Client: Which surface of the target, endoribonuclease YbeY from Desulfovibrionaceae, does this 69-residue minibinder cover?

Target sequence: MGVNLSIECSSDANFPLAKRELLHMADMLLEVLGLEGFDFDLKIVNDAAIAEVNEEFLGCVGPTNVLSFPFSETPDLEKNSFLGEIVLSVDTLARETRLYGQQPEEHTVRLLAHALLHLAGYDHGPEMYSLTDSAVESVSPEVRQRTSGWQ

Starting binder: RTISEAEFARRVERRFPSRRVRRRFLPALSDDAPTVTLTAYDGDEQVELTVTRRGGEVEIDPRTVRRPR

This is the structural model for those sequences.
């Protein structure tokens, strides 16, 4: 229940979170965002792989931090528990963490929370931003506690 | 962008290993729903993908969607 995680890059030196922490983060995010009972696929890749998805399907050039593919526009747990798929680049994540001086777990939580809200059908706006901020505040300390000394 | 049905199926299988995500694309490969519009996000940027099947070929047409603030 929750997340189907696929890690398709193994450059562990730059990977911000271990598999166990990612699974825990995903479960906490579903809970705090009011999405309990739903599930989603999370694919962790490098810049080369995410750039290929961008070009092949979205017509965009180059890597990005996260791509989201909602399963439906209006998720309804009574019809289907699957929210869709999130593809995240560890390379872009690492660069953004260094560039902005953020804690790696906080940046990861923010990106995943934002992506999950897109999968859930939220539009950009104050509610989405407020939910994202609240999720970061609730989840990042729990993840940081588990990854103390990591990276 | 226009590709064969076989090439489209290969791209979907390669990029979306989950059977559930692939099922979002499969209606475009059947006679029941020759045109399917899918939503994707590049970070905050919404992209609508229109996938159309025509005579053994598949057209993928991505379009960026601007949202009012």
């Amino acid at each position: 229940m929750g997340v189907n995680l696929s890690i398709e890059c193994s450059s562990d030196a730059n990977f911000p979170l271990a598999k166990r922490e990612l699974l825990h983060m995903a479960d906490m995010l579903l809970e705090v965002l009011g999405l309990e009972g739903f599930d989603f696929d999370l694919k962790i890749v490098n810049d080369a792989a995410i750039a290929e998805v961008n070009e092949e399907f979205l017509g965009c050039v180059g890597p990005t931090n996260v791509l989201s593919f909602p399963f439906s526009e209006t998720p309804d747990l009574e019809k289907n528990s699957f929210l869709g798929e999130i593809v995240l680049s560890v390379d872009t994540l690492a660069r953004e963490t260094r560039l902005y001086g953020q804690q790696p777990e906080e940046h990861t939580v923010r990106l995943l929370a934002h992506a999950l809200l897109h999968l859930a059908g939220y539009d950009h706006g104050p509610e989405m931003y407020s939910l994202t901020d609240s999720a970061v505040e609730s989840v990042s300390p729990e993840v940081r506690q588990r990854t103390s000394g990591w990276q | 962008r226009t590709i064969s049905e076989a090439e489209f199926a290969r791209r979907v299988e390669r990029r979306f290993p989950s059977r559930r995500v692939r099922r979002r694309f499969l209606p475009a490969l059947s006679d029941d729903a020759p045109t399917v519009t899918l939503t994707a996000y590049d970070g905050d940027e919404q992209v609508e993908l229109t996938v159309t099947r025509r005579g053994g070929e598949v057209e993928i047409d991505p379009r960026t969607v601007r949202r009012p603030r």

Consultant: It covers the target's helix bearing E56, F57 and L58, the strand from V66 to P70, and a histidine cluster including H118 and H124. All structures and binding outcomes here are computed, not measured. The starting design is our first reference.

Client: Binder R14 forms salt bridges with target E52 and E56, while Y41 pairs backbones with target S68 and rests against P70 and H118. How would you classify R14E+Y41W?

Consultant: Neutral, as predicted. The salt bridges go, while W41 keeps the pairing and adds target H124. Either those bridges matter little or the changes offset each other.

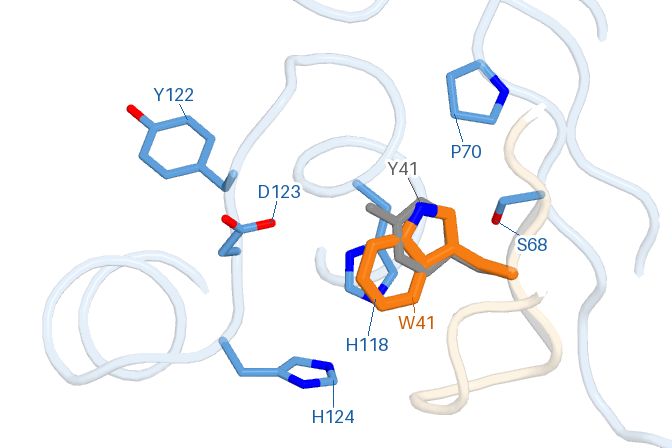
Y41W near target S68, P70, H118 and H124, with the old side chain gray, the new one orange and target residues blue. Each close-up shows one of several predicted models, with close polar atoms joined by dashes; only those that persist from model to model count as bonds in the text.

Client: Binder R20 bridges to target D39 and D41 and touches F82; L49 touches target F57. I claim R20N+L49W beats the reference. Agree?

Consultant: Disagree; predicted binding is worse. No reliable pose emerges, so I cannot separate the loss of arginine from the added bulk of tryptophan.

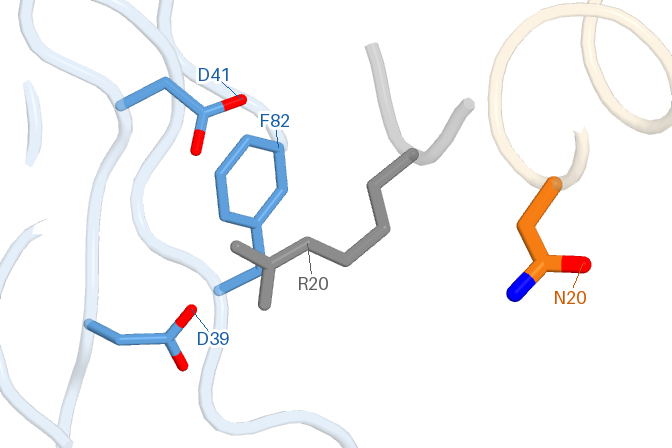
R20N overlaid on the earlier pose, near target D39, D41 and F82.

Client: Binder R11 grazes target E56 and F57, and R24 lies against target F71, hydrogen-bonding to its backbone. Does R11I+R24Y enhance binding?

Consultant: No, it reduces predicted binding, and the pose is uncertain. Tyrosine may be unable to reproduce arginine's backbone bond, though either mutation could be responsible.

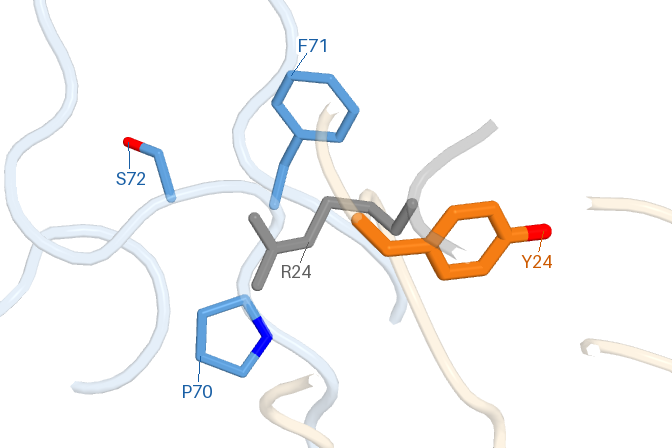
R24Y overlaid on the earlier pose, near target P70, F71 and S72.

Client: Before I order Y41W alone, at the position touching target S68, P70 and H118, does it hurt?

Consultant: No, it is predicted to be essentially neutral. The contacts are unchanged, so either ring seems to serve. This also suggests that R14E costs little.

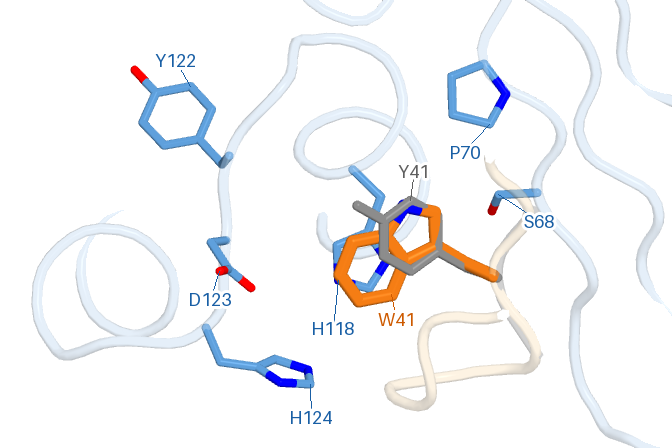
Y41W beside target S68, P70 and H118.

Client: Binder F8 only brushes target F57, and R11 brushes E56 and F57. Where does F8Y+R11I fall?

Consultant: Neutral in the predictions. Y8 stays peripheral, and I11 settles against target F57. Isoleucine being tolerated here points to R24Y as the likelier problem in the earlier pair.

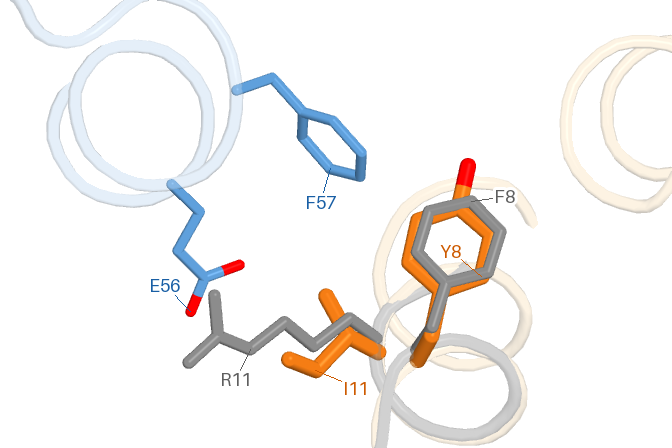
F8Y+R11I near target E56 and F57.

Client: Binder D42 hydrogen-bonds to target T64 and touches L67; V47 touches target L58. Would you agree that D42N+V47I binds better?

Consultant: Agreed, it is predicted to, and it becomes the reference. Both residues keep their partners. A neutral amide may sit more comfortably beside target L67, or isoleucine may cover L58 better; the contacts do not settle which.

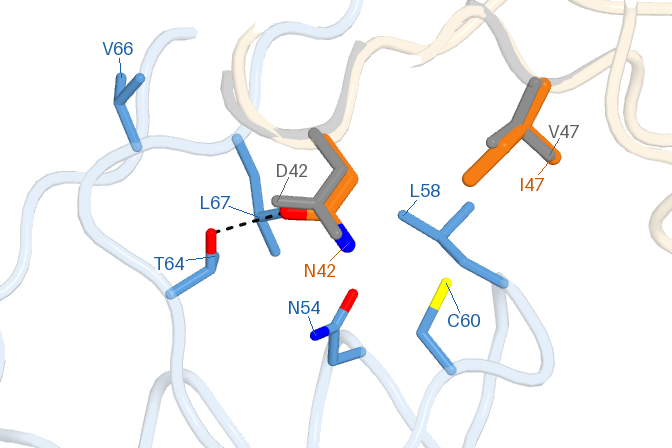
D42N+V47I near target L58, T64 and L67.

Client: Binder P17 rests on target K43, and V21 on target F82. Does P17A+V21I improve binding?

Consultant: Yes, it enhances predicted binding, and both mutations carry forward. A17 gains a backbone hydrogen bond to target E85, plausibly through the NH that proline lacks. I21 reaches target F69, F71 and G84 as well as F82. Either could contribute.

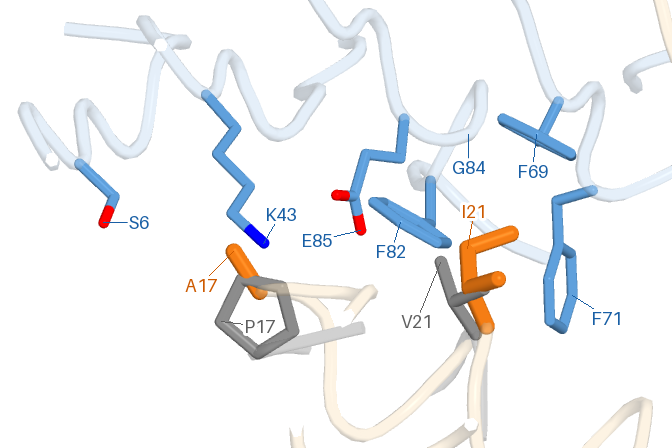
P17A+V21I among target K43, F69, F71, F82 and E85.

Client: Binder R11 now lies against target E56 and F57, and F16 against F57, F69 and E85. Would R11Q+F16K do harm?

Consultant: Yes, predicted binding suffers badly. Neither new residue holds a steady contact, and the binder shifts. A charged lysine probably suits that aromatic patch poorly, although R11Q may share the blame.

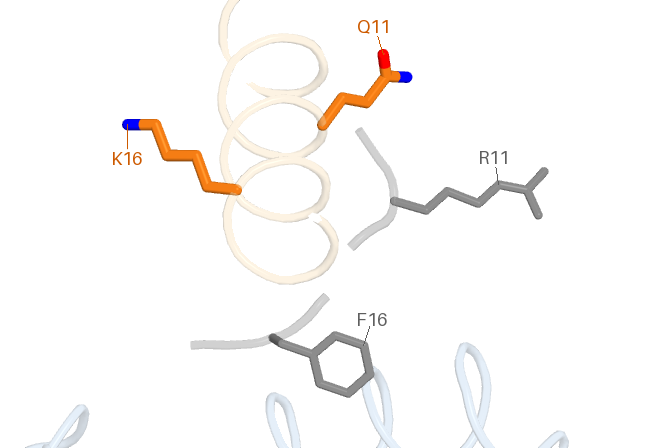
R11Q+F16K with the old binder overlaid on the new pose and no target residue close enough to draw.

Client: Binder Y41 still meets target S68, P70 and H118. How do you class Y41W on this reference?

Consultant: Neutral, by prediction. The larger ring adds target H124 without evident benefit, so tyrosine stays.

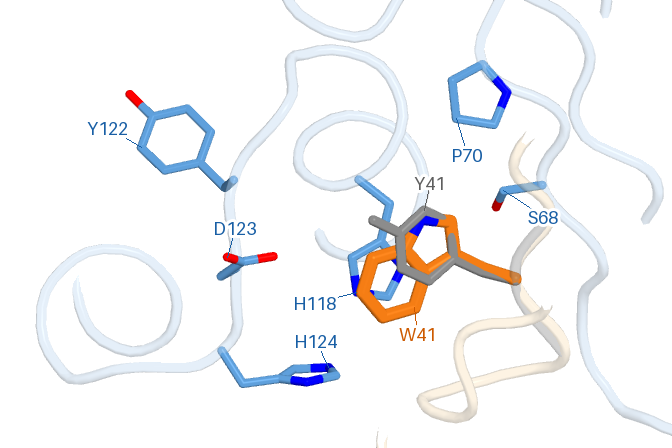
Y41W near target P70, H118 and H124.

Client: Binder A40 sits against target L58 and F69, and R11 against E56 and F57. My claim is that R11M+A40R binds better.

Consultant: I disagree; it is predicted to be far worse, with no trustworthy pose. I suspect a long, charged arginine cannot fit alanine's hydrophobic niche, but this pair does not isolate it.

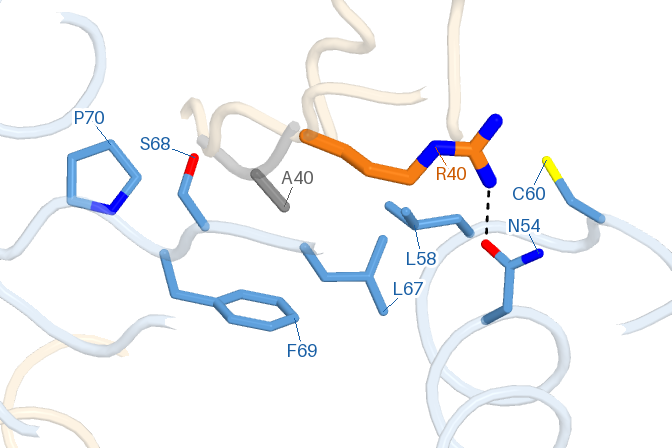
A40R near target L58, L67 and F69.

Client: Binder F16 contacts target F57, F69 and E85, and F25 contacts F57. Does F16V+F25Y strengthen binding?

Consultant: No, it weakens it in the model. V16 retains only target E85, and Y25 leaves F57, just skimming F69. Losing both aromatic contacts with F57 is a likely cause.

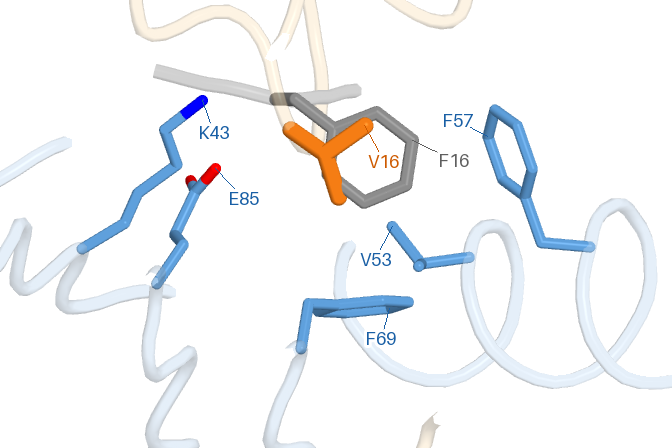
F16V near target F57, F69 and E85.

Client: Binder P27, in the second helix, has no steady target contact. Before P27A goes on my order sheet, does it hurt?

Consultant: No, it is predicted to help greatly, and becomes the reference. A27 makes no steady contact either, so the contacts explain little. Alanine may stabilize the helix that presents binder I21, R24 and F25. Elsewhere, binder F16 gains target V53, and L49 moves from target F57 to L58.

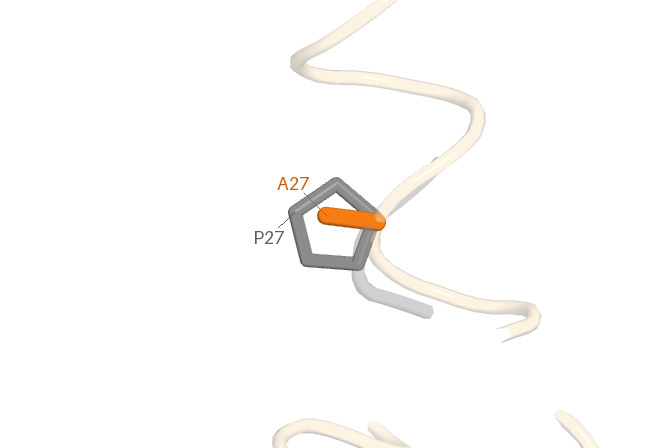
P27A, with no target residue close enough to draw.

Client: Binder R20 bridges to target D39 and touches F82; Y41 meets S68, P70 and H118. How would you classify R20I+Y41R?

Consultant: Affinity-reducing, as modelled. I20 trades the bridge for contact with target F71. R41 gains a salt bridge to target D123 but leaves P70, and binder G43 loses its backbone pairing with V66. The new bridge apparently cannot offset those losses.

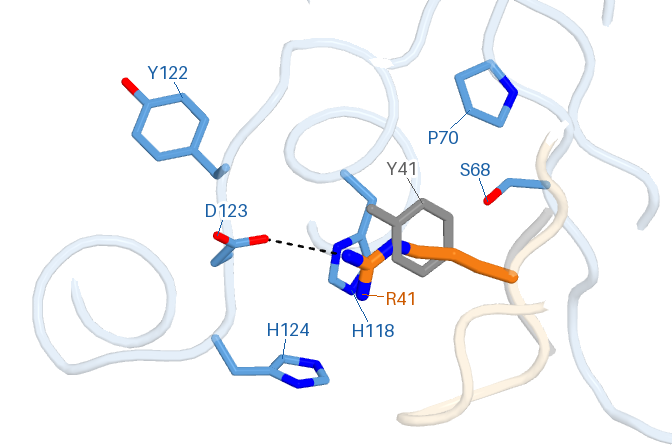
Y41R near target P70, H118 and D123.

Client: Binder A17 touches target K43, and its backbone bonds to E85. Suppose I claim A17P is better?

Consultant: I disagree; predicted binding is far worse. Proline still touches both residues but loses the hydrogen bond. This single mutation suggests that the backbone NH, or a loop shape proline prevents, matters considerably.

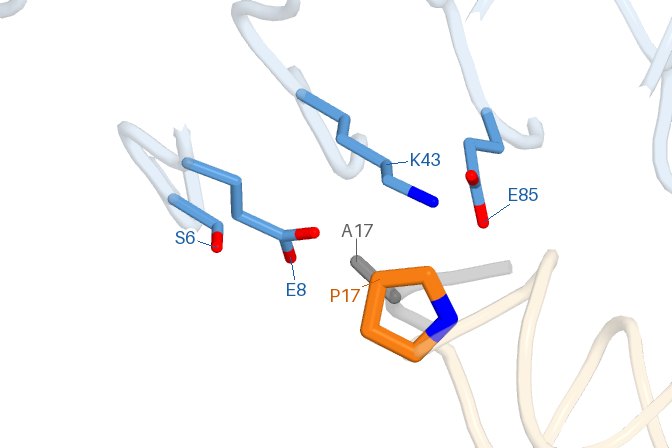
A17P beside target K43 and E85.

Client: Binder R24 holds target F71, and Y41 lies on S68, P70 and H118. Does R24H+Y41R enhance binding?

Consultant: No, predicted binding drops sharply. H24 loses steady contact, perhaps being too short. R41 again reaches target D123 while the P70 contact and V66 pairing disappear. Both mutations may cost something.

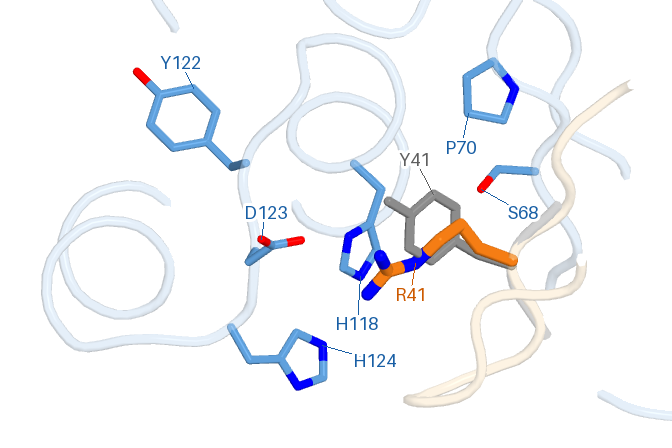
Y41R near target S68, H118 and D123.

Client: Binder R20 contacts target D39 and F82, and L49 contacts L58. Would ordering R20K+L49I set binding back?

Consultant: No, it is predicted to help, and it becomes the reference. K20 gives up the salt bridge and lies against target F71 and F82, while I49 spans F57 and L58. Broader hydrophobic contact may explain it, though neither mutation is isolated.

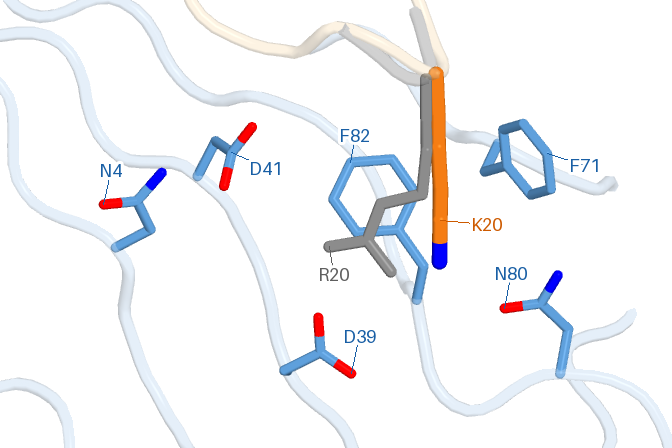
R20K near target D39, F71 and F82.

Client: With binder Y41 still on target S68, P70 and H118, what class is Y41W now?

Consultant: Predicted neutral. Tryptophan again reaches target H124, but the extra surface seems unnecessary, and the reference stands.

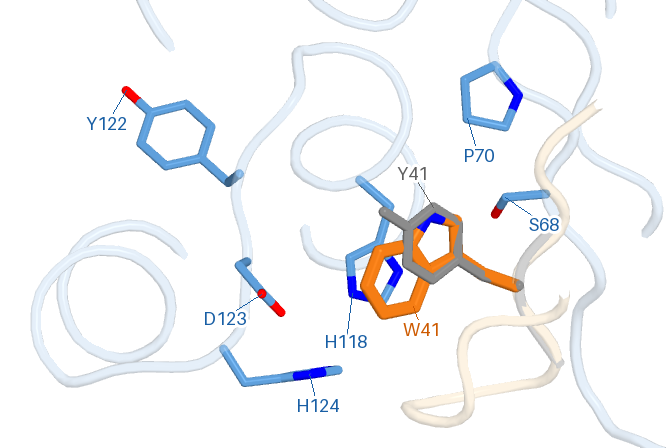
Y41W beside target S68, P70, H118 and H124.

Client: Binder F16 touches target V53, F57, F69 and E85; A17 touches K43 and bonds to E85. I say F16M+A17I binds better. Agree?

Consultant: Disagree; it is expected to bind worse. M16 moves to target E8, V45 and A49, while I17 lands on F57 and loses the E85 bond. The loop seems to slip out of place.

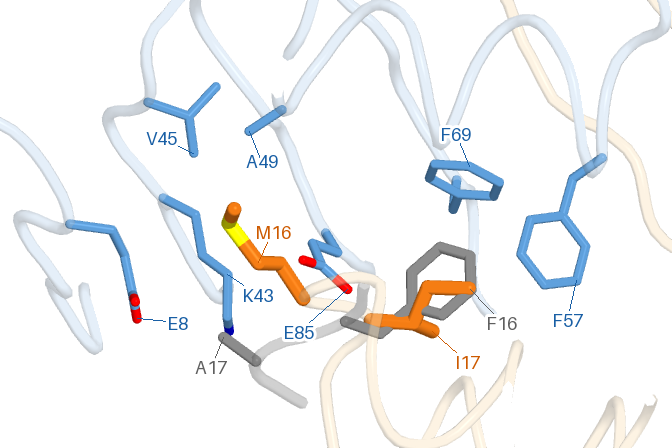
F16M+A17I near target E8, V45, A49, F57 and E85.

Client: Which design comes out best overall?

Consultant: The one carrying P17A+R20K+V21I+P27A+D42N+V47I+L49I, with a confidently modelled interface and far better predicted binding than the start.

Final binder: RTISEAEFARRVERRFASRKIRRRFLAALSDDAPTVTLTAYNGDEQIEITVTRRGGEVEIDPRTVRRPR

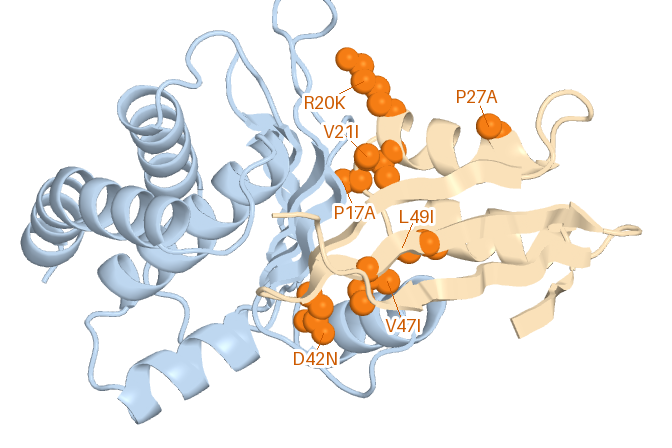
The final complex, with the target pale blue, the binder pale orange and side chains that differ from the start as orange spheres.

Client: So what does this target want from a binder?

Consultant: The predictions favor hydrophobic cover for target F57, L58 and F69, supplied by binder F16, F25, a small A40, and isoleucines at 47 and 49. Target F71 and F82 are well served by binder K20, I21 and R24, the last also bonding to F71's backbone.

They also favor backbone hydrogen bonds: binder A17 to target E85, and binder 41 and 43 to target S68 and V66. Position 41 takes tyrosine or tryptophan equally well. The polar contacts of binder R15 with target E52 and E56, N42 with T64, and D44 with H114 and H124 persist, though their individual value is untested.

Above all, the predictions argue against proline at binder 17 or 27. On the weaker evidence of paired mutations, they also discourage replacing F16 or R24, or putting arginine at 40 or 41.